# Designing a minibinder for Helicobacter FlgN

The surface this binder covers on the Helicobacter flagellar protein FlgN is a largely hydrophobic stretch of helix, together with the end of another helix and adjoining loops. The binder has 63 residues and three helices. Structures and binding outcomes here are all computed, and none is measured.

Target sequence: MVVLHSHLENALKQLKELIDLTERDIRDIKLAKHTEIFERNHQKQLAIQAFEKEKANIDVQMLSLKNQFPDKEMSELLDEKTSDFLNQMRESLFVLKEKNLIYSRMAFAVSEFYSSLIQQIIPHDTCDYKGSRHVGSHFLRVQA

Starting binder: MIFEFLANFLAEENIEPILETFLEILKEKGYSPKEQVELLKKAYKIIKKKRREYERLRRRFRR

Backbone model:
């Protein structure tokens, strides 16, 4: 139980970190702070990887617990602290999904704005910005 | 919400970082400094027009 609680706590910390980083992206995109969003991607990738690692460890611990007590339901094997962590993780995943959707819609609108601006000024350009870290692919690449 | 976001994104305080981003695009495309200035002036006019349009649409959908 101590090892399981540790992995649950660490997983929840990573989810809360991801929510905070996404909220910063939402604030920064409103202010056209494109560089800050781009540079934050590494931090978000590390948090995602850390969460996935802790999730894998949680799954191992849950399987081990079920194998030790095969006649019991999983609900009978989980203490109150584990159930509380799982509830908080479920809530945090829901919040993160909502924040990601909000950011994704803003990022798409900003990408469409720059594409439209270029097409109005340079009508024969294809508007492919693979070389620009501030436009287009920069906004669309960060989806958790 | 999207019209409110776009109106605020194009607000006067954001115009400089938006034009800096557009200038980077122009440099990557190989425009001369003279062409960069002319195209930035056009971009500024278009940005102001789009901001007024999004503000008009935002007021229409407040209900």
């Amino acid at each position: 139980m101590v090892v399981l609680h540790s992995h649950l706590e660490n997983a929840l910390k990573q989810l809360k970190e991801l929510i905070d980083l996404t909220e910063r992206d939402i604030r920064d995109i409103k202010l056209a702070k494109h560089t800050e969003i781009f540079e934050r991607n590494h931090q978000k990738q590390l948090a995602i990887q850390a969460f996935e690692k802790e999730k894998a460890n949680i799954d191992v611990q849950m399987l081990s617990l079920k194998n030790q007590f095969p006649d019991k339901e999983m609900s009978e094997l989980l203490d109150e602290k584990t159930s509380d962590f799982l509830n908080q993780m479920r809530e945090s995943l829901f919040v993160l999904k909502e924040k990601n959707l909000i950011y994704s819609r803003m990022a798409f609108a900003v990408s469409e704005f720059y594409s439209s601006l270029i097409q109005q000024i340079i009508p024969h350009d294809t508007c492919d910005y693979k070389g620009s870290r501030h436009v287009g692919s920069h906004f669309l690449r960060v989806q958790a | 919400m999207i019209f409110e976001f776009l109106a605020n994104f194009l607000a006067e305080e954001n115009i400089e970082p938006i034009l800096e981003t557009f200038l980077e695009i122009l440099k990557e495309k190989g425009y001369s400094p003279k062409e960069q200035v002319e195209l930035l002036k056009k971009a500024y006019k278009i940005i102001k027009k789009k901001r007024r349009e999004y503000e008009r649409l935002r007021r229409r959908f407040r209900r």

Every substitution is in the binder. Each mutant is made from the incumbent, the best design so far, and compared with it.

## Mutant 1

Q: Is the predicted effect of Leu26Met + Lys42Trp on affinity positive, negative, or null?

A: Strongly negative. In the incumbent, Leu26 in helix 2 grazes target Ile122, and Lys42 in helix 3 rests on target Ile121. The mutant has no reliable modelled pose. A bulky tryptophan may fit poorly here, but either substitution could be responsible.

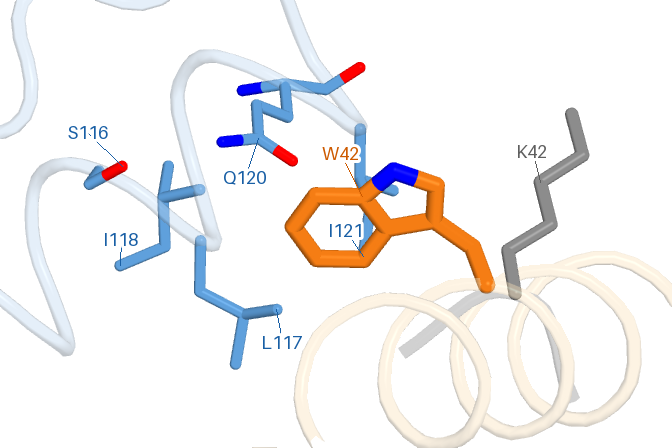
Lys42Trp overlaid on the earlier pose near target Leu117, Gln120 and Ile121, with the old side chain gray, the new one orange and target residues blue. Here and below, any dashes link polar atoms that lie close in one sampled model; the text counts only contacts that most of the models share.

## Mutant 2

Q: Claim: Leu26His + Tyr31Gln and the incumbent are predicted to bind about equally. True or false?

A: False; the mutant is predicted to bind far worse. Leu26 and the binder's loop residue Tyr31 both originally meet target Ile122. Polar replacements may suit that hydrophobic neighbour badly, but without a dependable pose this remains a guess.

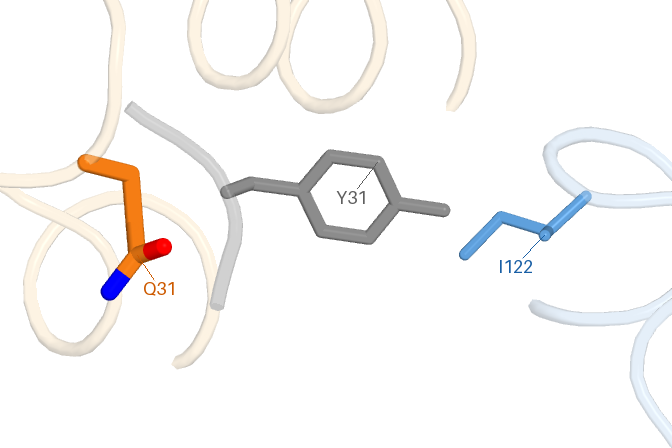
Tyr31Gln overlaid on the earlier pose beside target Ile122.

## Mutant 3

Q: Would Ile18Ala be expected to bind less well than the incumbent?

A: Yes, far less well. From helix 2, Ile18 lies against target Phe113 and Tyr114, whereas alanine only brushes Tyr114. A methyl group probably leaves these rings poorly covered, despite a new contact between binder Lys29 and target Ile118.

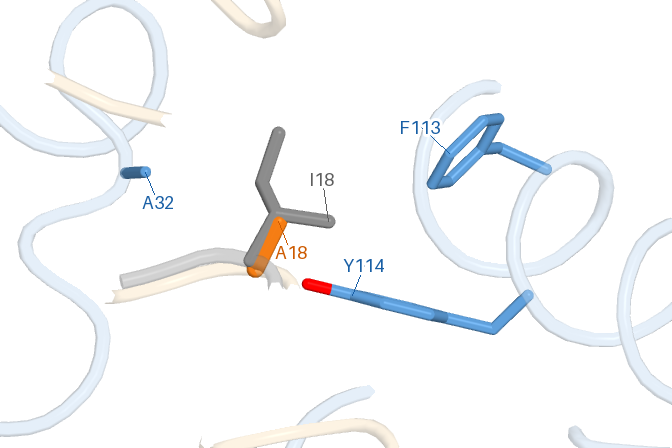
Ile18Ala with target Ala32, Phe113 and Tyr114.

## Mutant 4

Q: Does Lys50Val have a positive, negative, or null effect on computed affinity?

A: Null. Lys50 in helix 3 touches target Phe113 and hydrogen-bonds to Ser116; valine keeps neither contact. These may be dispensable, or offset as binder Ile2 and Lys29 reach target Arg105 and Ile118, respectively. The incumbent stays.

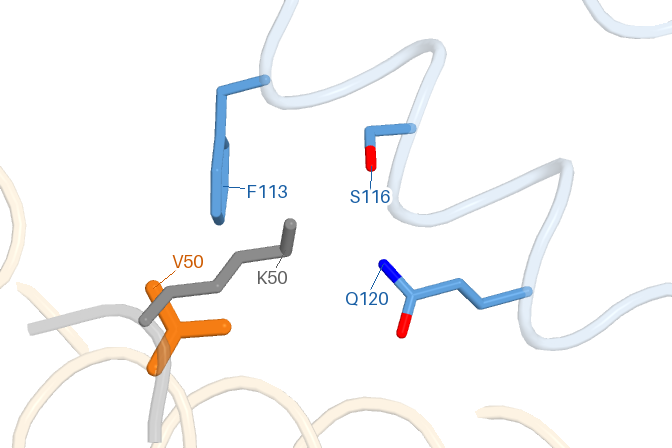
Lys50Val with target Phe113, Ser116 and Gln120.

## Mutant 5

Q: True or false: Asn14Tyr and the incumbent bind about equally in the model?

A: False; the mutant is predicted to bind worse. Asn14 in helix 2 hydrogen-bonds to the backbone of target Lys30 and touches target Leu31. Tyrosine keeps only the Leu31 contact, suggesting that a short amide suits this backbone better than a large ring.

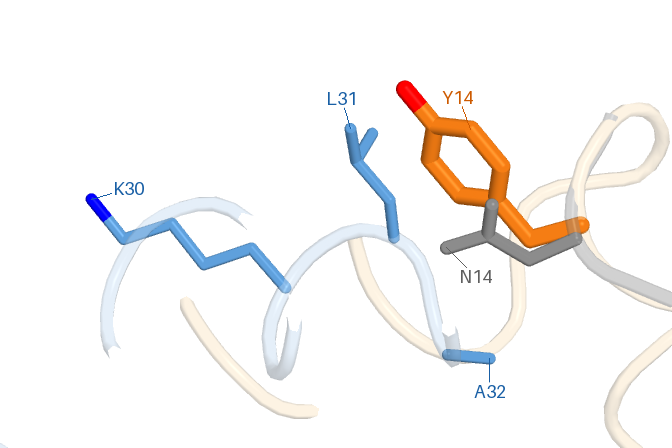
Asn14Tyr with target Lys30, Leu31 and Ala32.

## Mutant 6

Q: Would Pro17Asn be predicted to bind less well than the incumbent?

A: No, it is predicted to bind better. Proline, early in helix 2, rests on target Ala32, but its side chain cannot form hydrogen bonds. Asparagine keeps that contact and bonds to the backbone of target Leu31, which plausibly explains the gain. This mutant becomes the incumbent.

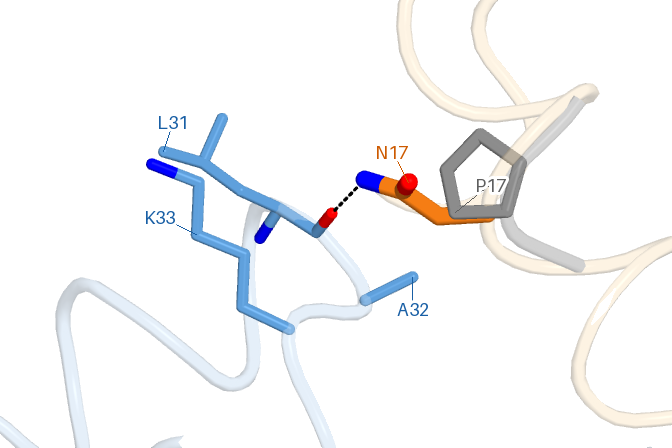
Pro17Asn with target Leu31, Ala32 and Lys33.

## Mutant 7

Q: Is the modelled effect of Phe9His + Thr21Leu on affinity positive, negative, or null?

A: Null. Phe9 in helix 1 sits among target Ala32, His34, Val110, Phe113 and Tyr114. Histidine leaves His34 and Phe113 but hydrogen-bonds to Tyr114 and the backbone of target Ile29. In helix 2, Leu21 keeps threonine's contacts with target His34 and Tyr114 and adds Phe38 and Phe139.

Elsewhere, the binder's Asn14 loses its hydrogen bond and its Ile18 shifts from target Phe113 toward Ala32. Gains and losses may cancel, and neither substitution is kept.

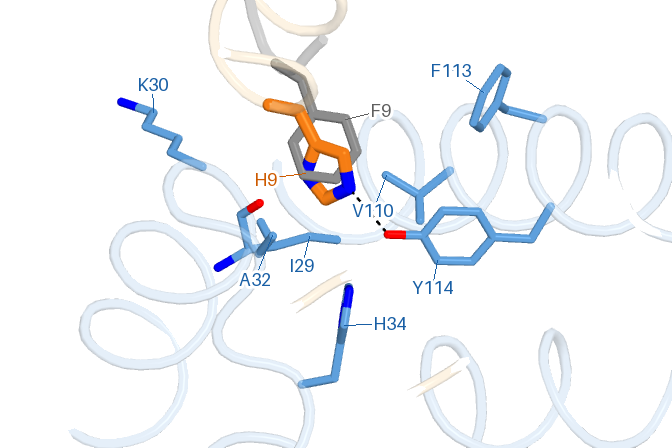
Phe9His with target Ile29, Ala32, His34, Val110, Phe113 and Tyr114.

## Mutant 8

Q: Claim: Lys49Arg and the incumbent have about equal predicted affinity. True or false?

A: True, about equal. Lys49 in helix 3 has no lasting contact with FlgN, while arginine hydrogen-bonds to target Gln120. The bond may add little because water competes for both partners. Lysine stays.

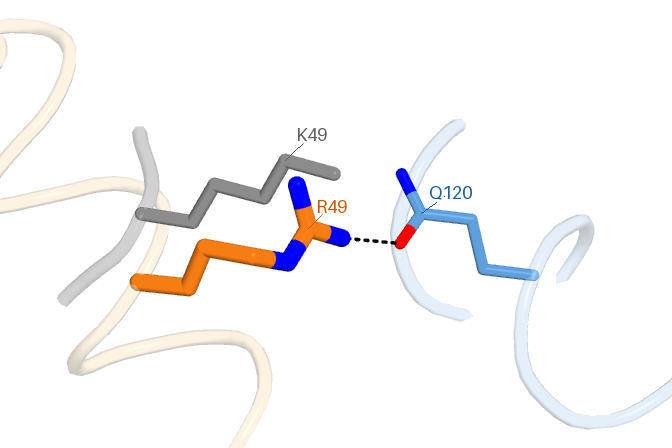
Lys49Arg with target Gln120.

## Mutant 9

Q: Would Phe9Leu be expected to bind less well than the incumbent?

A: No, about as well. Leucine retains target Ala32 but gives up the ring's contacts with His34, Val110, Phe113 and Tyr114. The contacts do not explain why this costs so little. Phe9 remains, although histidine and leucine both appear tolerated.

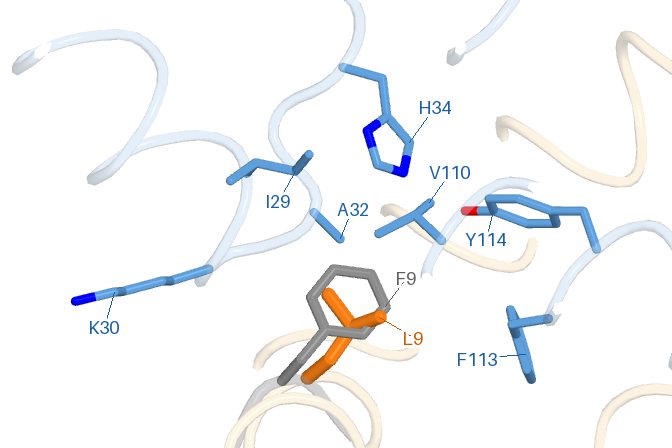
Phe9Leu with target Ala32, His34, Val110, Phe113 and Tyr114.

## Mutant 10

Q: Is Asn14Met positive, negative, or null for predicted affinity?

A: Strongly negative. Methionine touches target Leu31 and Ala32 but loses the hydrogen bond to the Lys30 backbone. As with tyrosine, a larger side chain seems a poor replacement for the amide, even though binder Glu28 gains a bond to target His134.

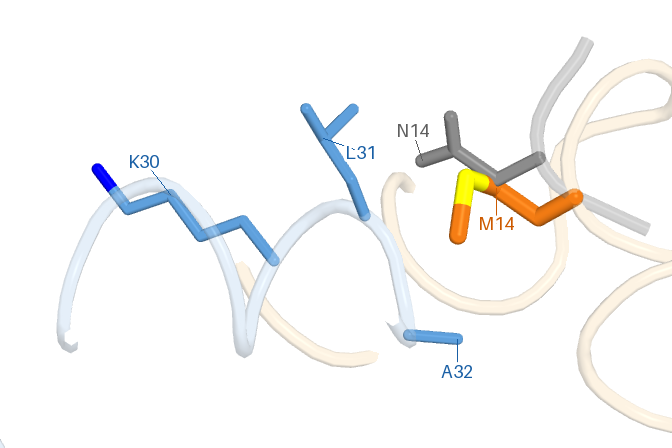
Asn14Met with target Lys30, Leu31 and Ala32.

## Mutant 11

Q: True or false: Phe5Leu and the incumbent are computed to bind about equally?

A: False; the mutant is predicted to bind worse. Phe5 in helix 1 spans target Lys30, Met106, Ala109 and Val110, while leucine reaches only Met106. The broad ring probably bridges the two target helices in a way leucine cannot.

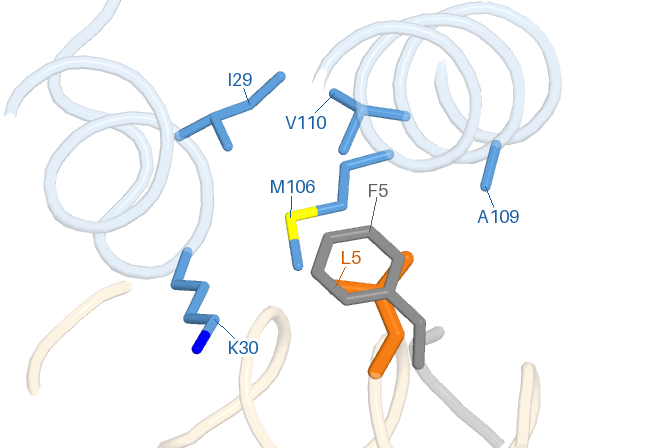
Phe5Leu with target Lys30, Met106, Ala109 and Val110.

## Mutant 12

Q: Would Thr21Ala + Leu39Lys be predicted to bind less well than the incumbent?

A: No, it is predicted to bind better. Ala21 keeps threonine's contact with target Tyr114 and drops His34. In helix 3, Lys39 lies against target Ile121 as leucine did, presumably through its hydrocarbon stem. Alanine favors helices more than threonine does, which may help, but the contacts offer no clear cause and neither substitution is tested alone. Both enter the new incumbent.

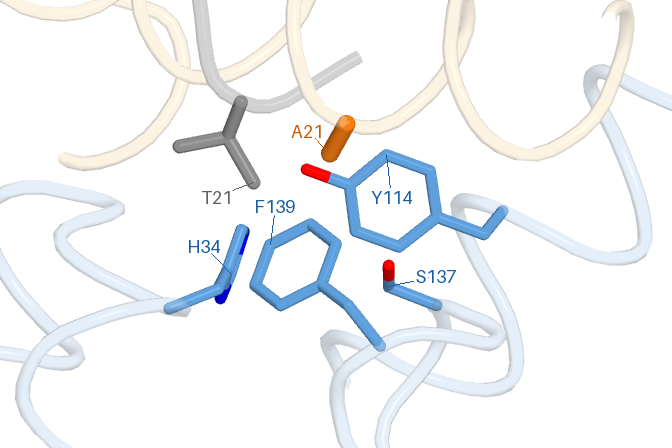
Thr21Ala with target His34, Tyr114, Ser137 and Phe139.

## Mutant 13

Q: Is the computed effect of Asn17Leu + Tyr31Trp on affinity positive, negative, or null?

A: Strongly negative. No convincing pose emerges. Leucine cannot make Asn17's side-chain bond to the backbone of target Leu31, and tryptophan enlarges the loop residue resting on target Ile122. Either or both could be the cause.

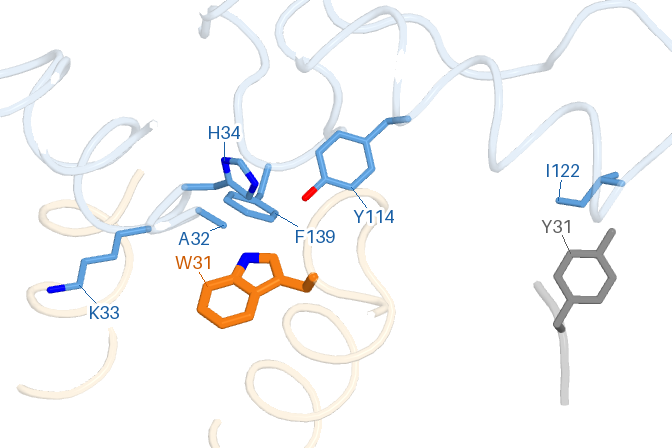
Tyr31Trp overlaid on the earlier pose, with target Ala32, His34, Tyr114 and Ile122.

## Mutant 14

Q: Claim: Phe22Leu + Ala43Gln and the incumbent are expected to bind about equally. True or false?

A: False; the mutant is expected to bind far worse. Phe22 in helix 2 covers target Leu117, Ile118 and Ile121, whereas leucine touches Tyr114 and Leu117. Ala43 in helix 3 meets target Leu117; glutamine adds a bond to its backbone and a contact with Ile121.

Meanwhile, binder Ile18 and Ile47 lose target Phe113, and binder Ile46 loses target Ile121. The smaller residue at 22, the larger one at 43, or both seem to disturb the hydrophobic core of the interface.

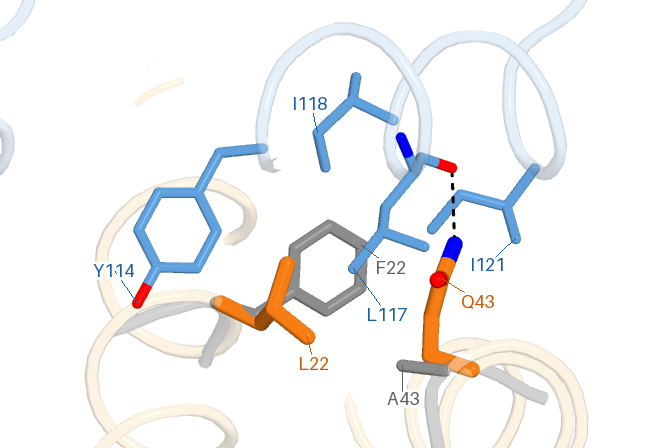
Phe22Leu + Ala43Gln with target Tyr114, Leu117, Ile118 and Ile121.

## Mutant 15

Q: Would Glu24Gly + Glu28Ala be modelled as binding less well than the incumbent?

A: No, about as well. Neither helix 2 position holds a persistent target contact before or after, which probably explains why both charges can go. The incumbent is unchanged.

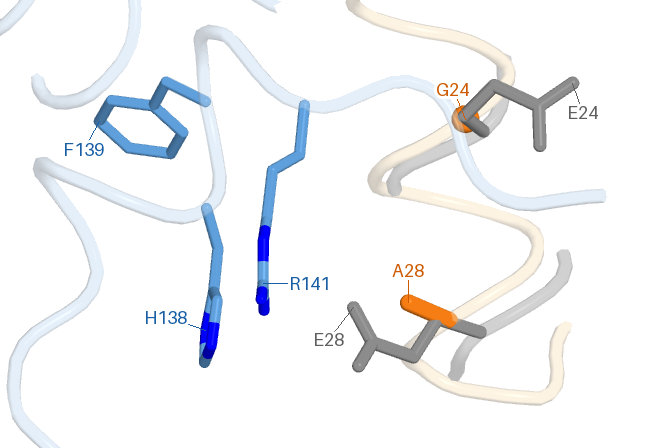
Glu24Gly + Glu28Ala with target His138, Phe139 and Arg141.

## Mutant 16

Q: Is the predicted effect of Glu28Ala alone positive, negative, or null?

A: Null. The glutamate has no stable partner on FlgN, and alanine only skims target Lys130 and Ser132. Such faint contacts seem to add little, and Glu28 stays.

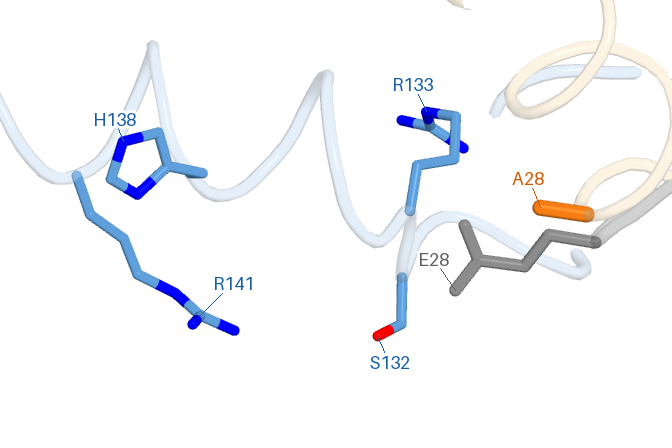
Glu28Ala with target Ser132, Arg133, His138 and Arg141.

## Mutant 17

Q: True or false: Lys49Arg + Arg58Leu and the incumbent are predicted to bind about equally?

A: True, about equally. Arg49 again forms the bond to target Gln120 that lysine lacks. Position 58, farther along helix 3, stays clear of the target with either side chain. Neither substitution is adopted.

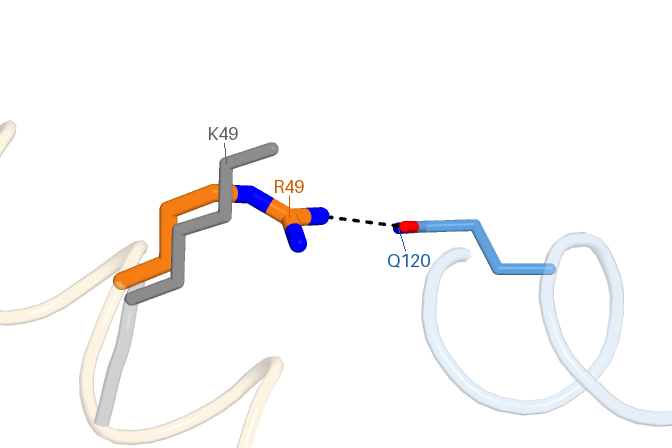
Lys49Arg with target Gln120.

## Mutant 18

Q: Would Glu28Ala + Lys49Arg be expected to bind less well than the incumbent?

A: No, about as well. Position 28 lacks a lasting contact before and after, and Arg49 once more reaches target Gln120. Two substitutions that appear neutral separately remain so together, and the incumbent stands.

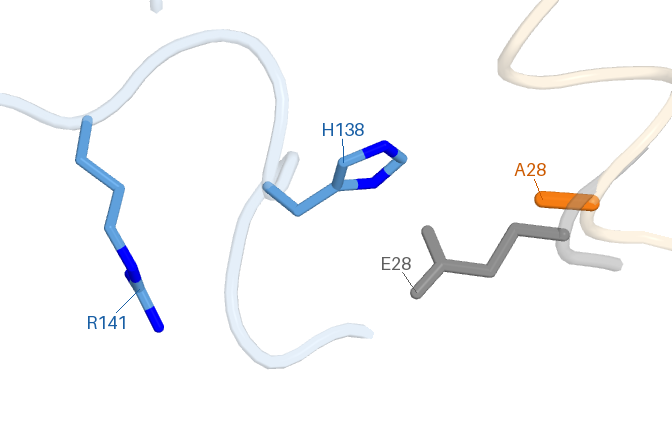
Glu28Ala with target His138 and Arg141.

## What FlgN wants from a binder

The best design is mutant 12, carrying Pro17Asn + Thr21Ala + Leu39Lys. Its interface is modelled with confidence, and it is predicted to bind better than the starting design.

Final binder: MIFEFLANFLAEENIENILEAFLEILKEKGYSPKEQVEKLKKAYKIIKKKRREYERLRRRFRR

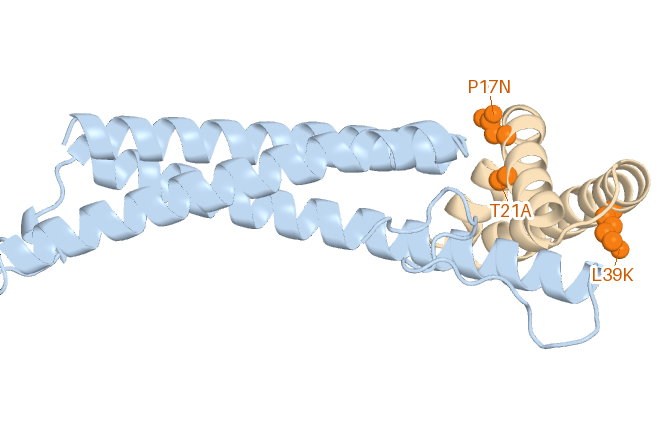
The whole final complex, with the target pale blue, the binder pale orange and side chains that differ from the start as orange spheres.

The predictions favor broad hydrophobic coverage of the target helix from Met106 to Ile121. On the binder, that means an aromatic ring at 5, over target Met106, Ala109 and Val110, and a substantial aliphatic side chain at 18, against target Phe113 and Tyr114. They also favor keeping binder Phe22 and the small Ala43 together around target Leu117, though these are only tested as a pair.

Beside target Lys30 to Ala32, the predictions favor short amides: binder Asn14 and Asn17 each hydrogen-bond to the backbone. Binder Ala21 and Lys39 are favored jointly, while positions 9, 24, 28, 49, 50 and 58 tolerate the replacements tried.

The predictions argue against shrinking binder residues 5 or 18, or putting a large hydrophobic residue at 14. Binder positions 26, 31 and 42, near target Ile121 and Ile122, call for caution: every paired change involving them loses a reliable pose, although none is isolated.